A binder for bacterial peptidyl-prolyl cis-trans isomerase B has to satisfy two kinds of chemistry at once. The site holds aromatic and aliphatic side chains that invite burial, but among and around them lie charged groups and loop backbones, which need polar partners if they are to give up their water.

The target sequence is: MAEQLYATLKTNRGDIEIRLLPNHAPKTVRNFVELATGQREWVNPETGEKSTDRLYDGTVFHRVISGFMIQGGDPLGNGTGGPGYKFADEFHPELGFTQPYLLAMANAGPGTNGSQFFLTVSPTAWLTGKHTIFGEVSGEAGRKVVDAIAATPTNPRTDRPLEDVVIESVVVETR

The starting design, a helical minibinder of 69 residues, is: SNGSEDELIAALREITRRFEEDAREMKEHVAEAAEAGGGSLTPAQEEIARKQYQWLVDNYIAAVRNALQ

Predicted complex (target, then binder):
Amino acid sequence: MAEQLYATLKTNRGDIEIRLLPNHAPKTVRNFVELATGQREWVNPETGEKSTDRLYDGTVFHRVISGFMIQGGDPLGNGTGGPGYKFADEFHPELGFTQPYLLAMANAGPGTNGSQFFLTVSPTAWLTGKHTIFGEVSGEAGRKVVDAIAATPTNPRTDRPLEDVVIESVVVETR
Amino acid sequence: SNGSEDELIAALREITRRFEEDAREMKEHVAEAAEAGGGSLTPAQEEIARKQYQWLVDNYIAAVRNALQ
């Protein structure tokens, strides 16, 4: 009878349904959901002003590396931004990067989680214990969308998609 | 007074320690992939490994920049 929490990234390349893991990474899941739904105050790095806008709407996957992962969730859209705060890692002994299609937090060292995240397309076991895992792609349709994004042409120097891959909105639901 | 210099030194040491650990573990991962494939990586695997390493280096640089702000 346990309810499951889902976030669907509605992108210009298709929908990515993700099962979130609130029992394994509760603060990380709360941060993601609240930023996605406009329920958390953040500091817009472009303006320096506080906002309760839906942070992920209109953001891009600014770094895409074929065979590895797709990374987004930066309000600046270039990898240098975040929500104006940092929070602690949430590693769980049951979770490791032993399968593809995991949702995890990008960071700049221990305890520097903000808004940026990535979705893997291959096992990346060497990241275990280094990045908080807080979801997994649910269903084959979403996995195909992630794979297609990962294969998009990119600038070879920056790994930025030549044509923007945009998260148009995020739908959060329990089922 | 100004413990911020000690905090910066400690942060930079931890950032570097994490990078060294991550780089070692990635080298081991790449070596395991090569062994599984008969002792060497394919050109596609080499490109993926190069990009993974560059991603790790970029994370390290970002961490240093953030600590220096």

All structures and binding effects described here are computed predictions, and none is an experimental measurement.

The starting binder presents two helices. On helix 1, R18, E21, D22 and E25 gather around target K130, while M26 and H29 rest against target W126. On helix 2, W55 lies among target R63, I65, F68, M69, F118 and L127, with I48, K51 and Q52 touching the target on one side of it and D58 and A63 on the other. Mutations always refer to the binder. Each mutant carries a pair of them, so its outcome belongs to the pair, and each is compared with the running best, initially the starting design.

The first mutant combines K51W and N59Y, and computed binding goes down sharply. K51 lies against target I65, hydrogen bonds to the backbone of target P156 and forms a salt bridge with target D159, whereas N59 only grazes target N107 and A108. The mutant cannot be placed reliably, so its contacts are unknown. Tryptophan cannot supply the charge of lysine, which is a plausible cost, although the larger side chain at 59 may also interfere.

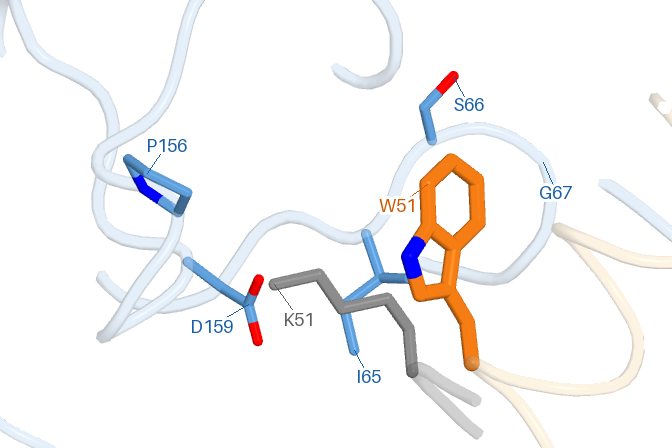
K51W beside target I65, P156 and D159, with the old side chain in gray, the new one in orange and target residues in blue. The close-ups each come from a single predicted structure, whose polar contacts are dashed; a bond that most other predictions lack is treated as absent in the text.

With E25S and M26L, both on helix 1, the binder is predicted to bind more tightly. Position 25 gives up its salt bridge with target K130 and, as serine, touches target W126. Leucine keeps the contact that methionine has with the same ring. Since binder E21 and D22 already pair with the lysine, another carboxylate may be dispensable, and leucine may cover the indole with less flexibility to lose. This mutant becomes the running best, and both mutations are carried forward.

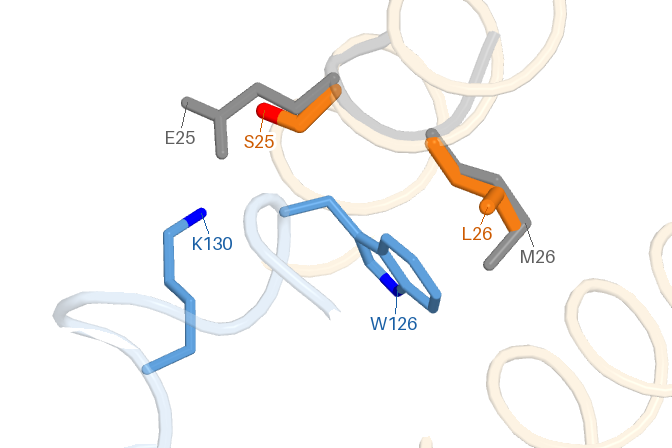
E25S and M26L with target W126 and K130.

Next come E21F and N66S, which fall behind in the prediction. F21 still touches target K130 but cannot form the salt bridge that glutamate makes. On helix 2, S66 turns a marginal contact with target K86 into a hydrogen bond, and L56 now reaches target W126. One reading is that these gains do not repay the lost charge pair.

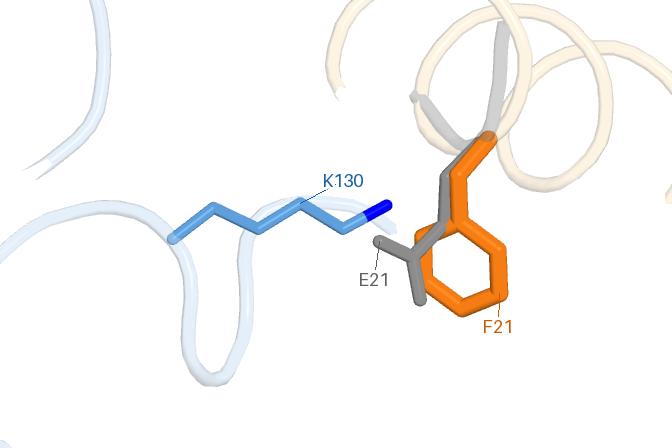
E21F next to target K130.

Pairing E21P with K51L is predicted to destabilize the complex severely, and no trustworthy bound structure emerges. The pair removes the charges that engage target K130 and D159, one from each helix. Proline also lacks the backbone NH needed for helical hydrogen bonding, so helix 1 itself may be disturbed.

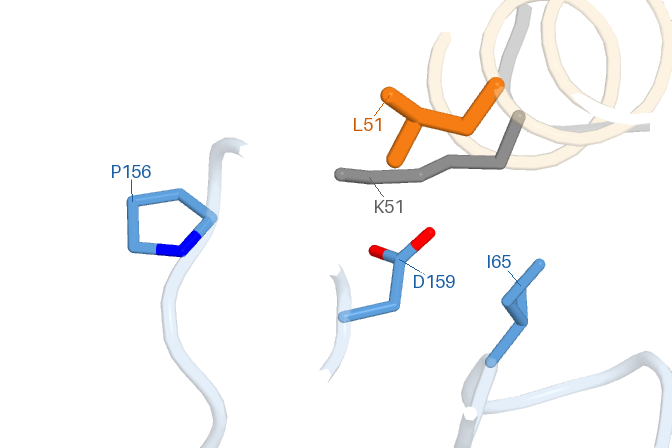
K51L, laid onto the earlier design's pose, with target I65, P156 and D159.

When L26I and Q52R are introduced, the modelled interface deteriorates greatly. I26 still meets target W126. R52 retains the contacts of glutamine with target F68 and W126 and adds hydrogen bonds to target S122 and the G67 backbone. These contacts do not explain the loss. Burying a charge beside aromatic rings may be costly, as may putting a beta-branched residue in a helix.

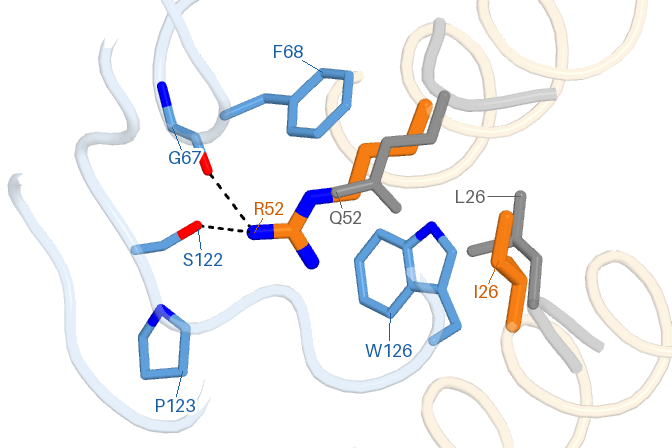
Q52R and L26I with target G67, F68, S122 and W126.

The E14M and H29V mutant comes out far behind in the prediction. Position 14 loses only a glancing contact with target P110. V29 touches target W126 as histidine does, but the binder shifts, S25 leaves that ring, and K51 no longer nestles against target D159. The shorter valine may seat helix 1 differently, with effects that spread across the interface.

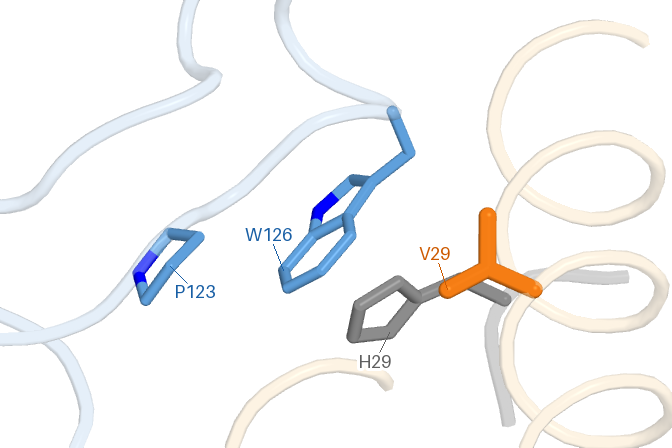
H29V near target P123 and W126.

R18D together with S25V leaves computed binding essentially unchanged. R18 touches target P110 and K130, while the shorter D18 reaches only the lysine. V25 adds target A125 to its contact with W126, and binder A62 takes over from A63 against target A108. Either both positions are tolerant or their effects cancel. Neither mutation is kept.

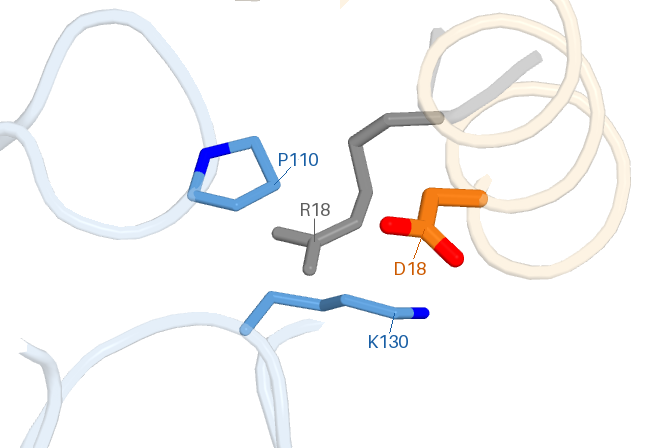
R18D with target P110 and K130.

A binder carrying E14D and Q52W is predicted to bind more weakly. D14 has no persistent target contact, but E14 has little to lose. W52 lies against target F68 and W126, just as glutamine does, while binder K51 loses its packing with target D159. An aromatic neighbourhood does not necessarily have room for another ring, and this one may nudge helix 2.

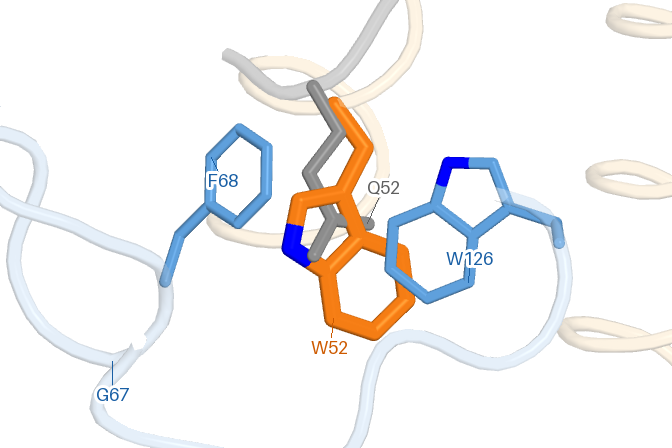
Q52W alongside target G67, F68 and W126.

With W55H and A63F, computed binding drops steeply. In the running best, W55 contacts target R63, I65, F68, M69, F118, L127 and H131 and hydrogen bonds to target Q71. Histidine keeps only F68. Binder position 63 moves from target A108 to P110 and K130, the whole binder shifts, and D58 loses its salt bridge with target R63. New contacts appear, including a hydrogen bond from N59 to target H131, but they probably cannot make up for a poorly filled pocket.

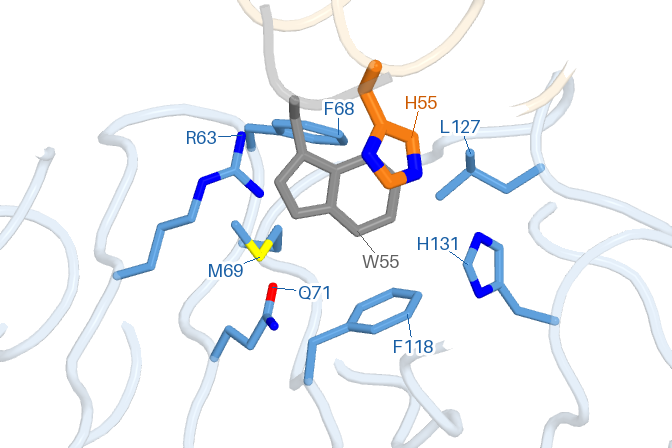
W55H among target R63, F68, M69, Q71, F118, L127 and H131.

The combination of L26W and D58E is predicted to destabilize the complex. W26 still touches target W126, E58 still pairs with target R63, and binder L56 gains a contact with target W126, so the contacts offer no clear cause. Both new side chains are larger and may preserve their partnerships at some cost in strain.

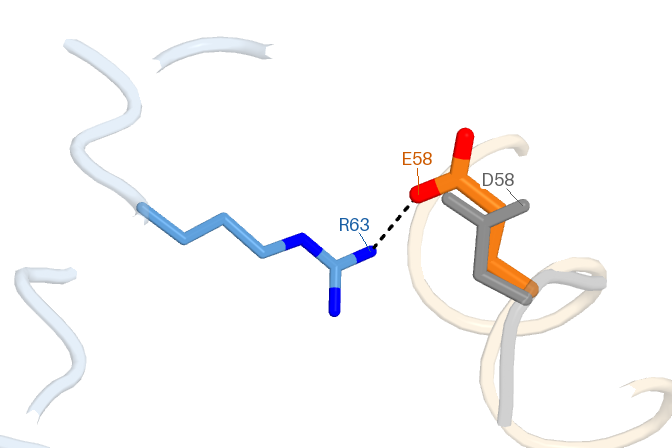
D58E beside target R63.

For H29W with A63I, the prediction is much weaker binding, with no dependable placement on the target. In the running best, H29 sits against target W126 and A63 against target A108. Enlarging both residues could crowd separate parts of the interface, though there is no reliable structure to confirm it.

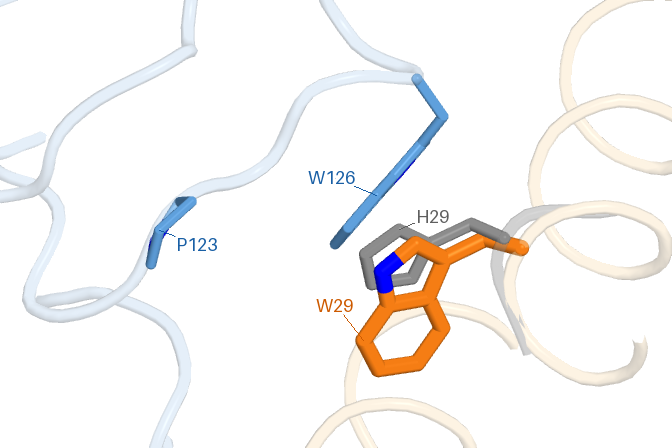
H29W, superimposed on the earlier design's pose, with target P123 and W126.

H29L and A63D alter the same positions, and computed binding again falls a long way. The bound arrangement is uncertain here too. Leucine offers target W126 neither the flat ring nor the polarity of histidine, and aspartate, a poor helix former, would hold its charge close to the backbone near target A108. Either could contribute.

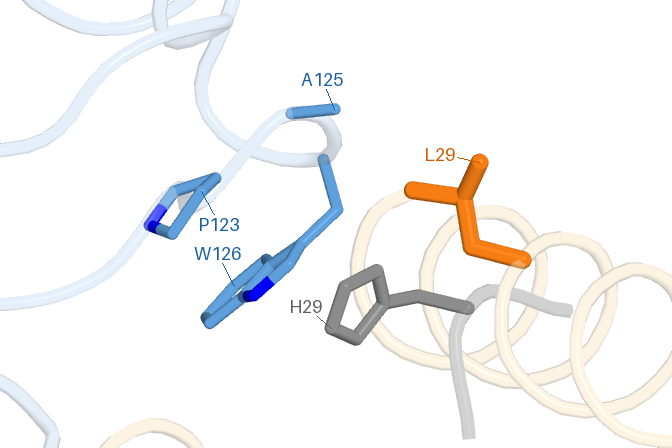
H29L near target P123, A125 and W126.

Under Q52G and A63I, the modelled interface deteriorates badly. Glycine loses target W126 and scarcely reaches F68, and binder K51 sits less snugly against target D159. I63 extends the contact of alanine from target A108 to G109. Glycine may both leave a gap and loosen helix 2, but isoleucine cannot be excused, since both mutants containing A63I fare poorly.

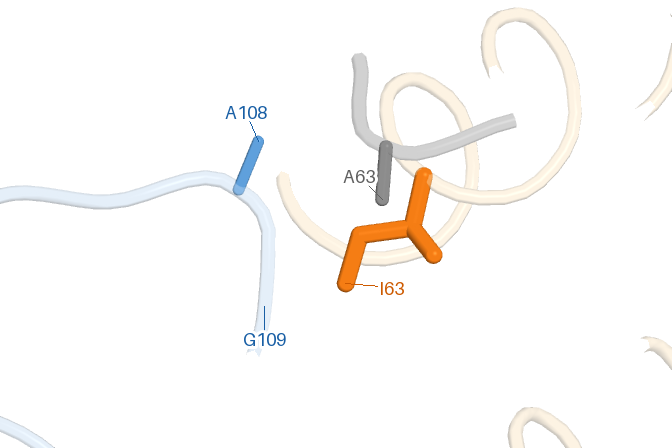
A63I with target A108 and G109.

Trimming two side chains with L26A and I48V sends computed binding down. A26 remains against target W126 and V48 against target G67. The partners are unchanged, but smaller side chains presumably bury less of their surface, with nothing gained in return.

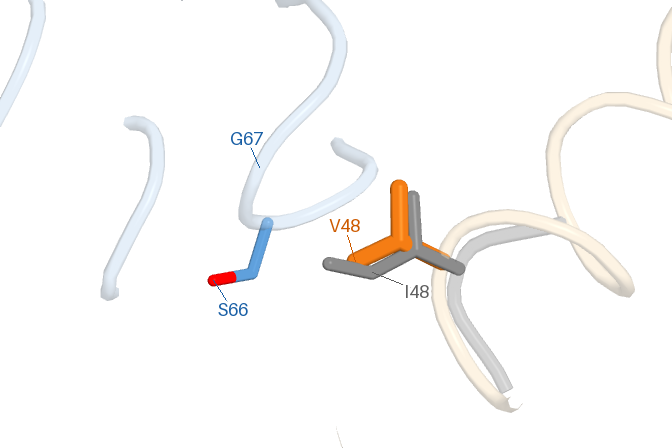
I48V beside target S66 and G67.

The mutant with H29M and W55I is predicted to bind far more weakly, and its position on the target cannot be settled. Methionine replaces the ring that lies against target W126. Isoleucine is hydrophobic, but it has neither the breadth of tryptophan to span the pocket nor a side-chain donor for target Q71. Either loss could be enough to unseat the binder.

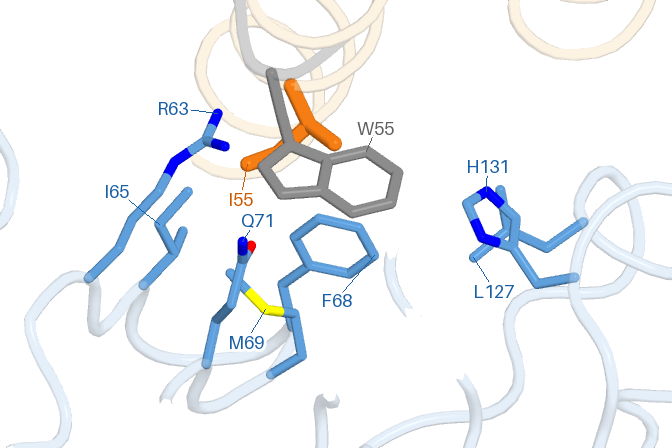
W55I among target R63, I65, F68, M69, Q71, L127 and H131.

The pair I48T and A63E is predicted to stabilize the complex. T48 keeps the contact of isoleucine with target G67 and adds a hydrogen bond to the backbone of target S66. E63 spans target A108 and G109, where alanine reaches only A108. Threonine resembles valine in shape but has a hydroxyl, which may suit an exposed loop backbone. Glutamate may lay its methylenes along the other loop while holding its charge farther out than aspartate can. Both mutations join E25S and M26L in the new running best.

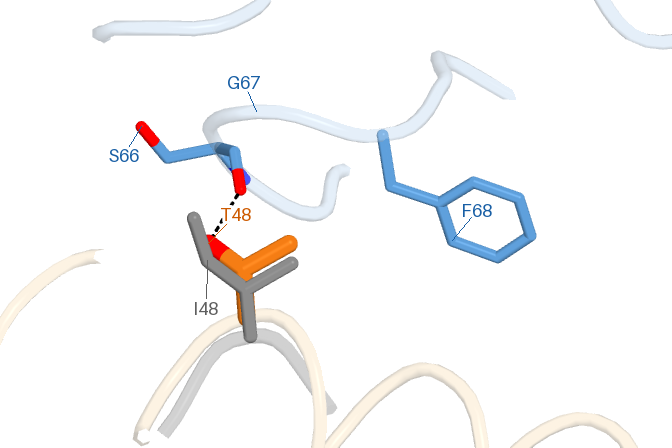
I48T with target S66, G67 and F68.

Changing those positions again, with T48H and E63S, puts the binder far behind in the prediction. H48 still touches target G67, but its hydrogen bond moves from the backbone of target S66 to that of G67. S63 trades packing on target A108 and G109 for hydrogen bonds to their backbone. Binder W55 also gains target W126, and binder N66 hydrogen bonds to target K86. The contacts do not readily explain so large a drop, though new hydrogen bonds may merely replace those to water.

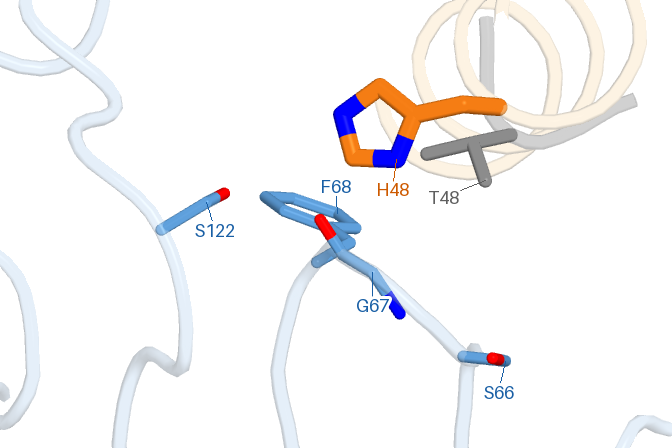
T48H near target S66, G67, F68 and S122.

With D22S and Q52A, computed binding stays about level. S22 hydrogen bonds to target K130 in place of the packing and salt bridge of aspartate. A52 keeps target F68 but loses W126, which binder L56 now touches, and K51 loses its packing with target D159. The exchanges may roughly balance, and alanine, unlike glycine, supports a helix. Neither mutation is carried forward.

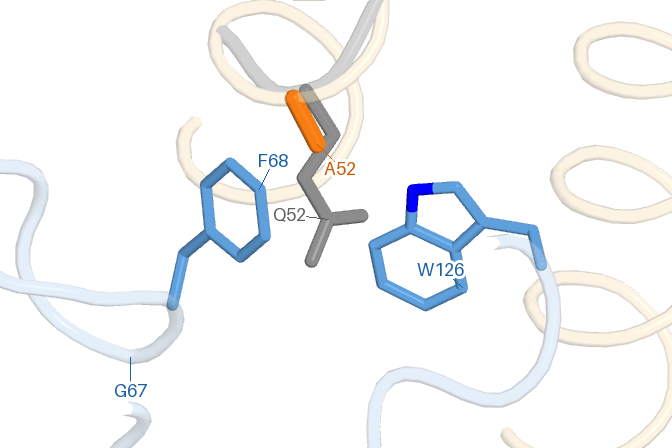
Q52A with target G67, F68 and W126.

The best design overall carries E25S, M26L, I48T and A63E. It comes out far ahead of the starting design in the prediction, and its interface is modelled with confidence.

Its sequence is: SNGSEDELIAALREITRRFEEDARSLKEHVAEAAEAGGGSLTPAQEETARKQYQWLVDNYIAEVRNALQ

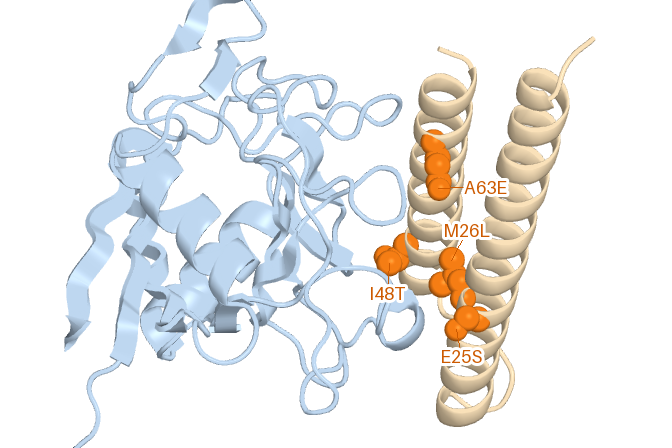
The whole final complex, with the target in pale blue, the binder in pale orange and the side chains that differ from the start as orange spheres.

Because the mutations come in pairs, each preference of this target is an inference. The predictions favor a tryptophan at binder position 55, filling the pocket and hydrogen bonding to target Q71, flanked by K51 for target D159 and D58 for target R63. On helix 1 they favor L26 and H29 against target W126, a small residue at 25, and a carboxylate at 21 for target K130. Along the target's loops they favor threonine at 48 and glutamate at 63. Binder positions 18 and 22 appear more forgiving, and 52 accepts glutamine or alanine. The predictions argue against shrinking W55, replacing H29, removing the charge at 21 or 51, placing bulky side chains at 26, 52 or 63, and putting proline or glycine within the contacting helices.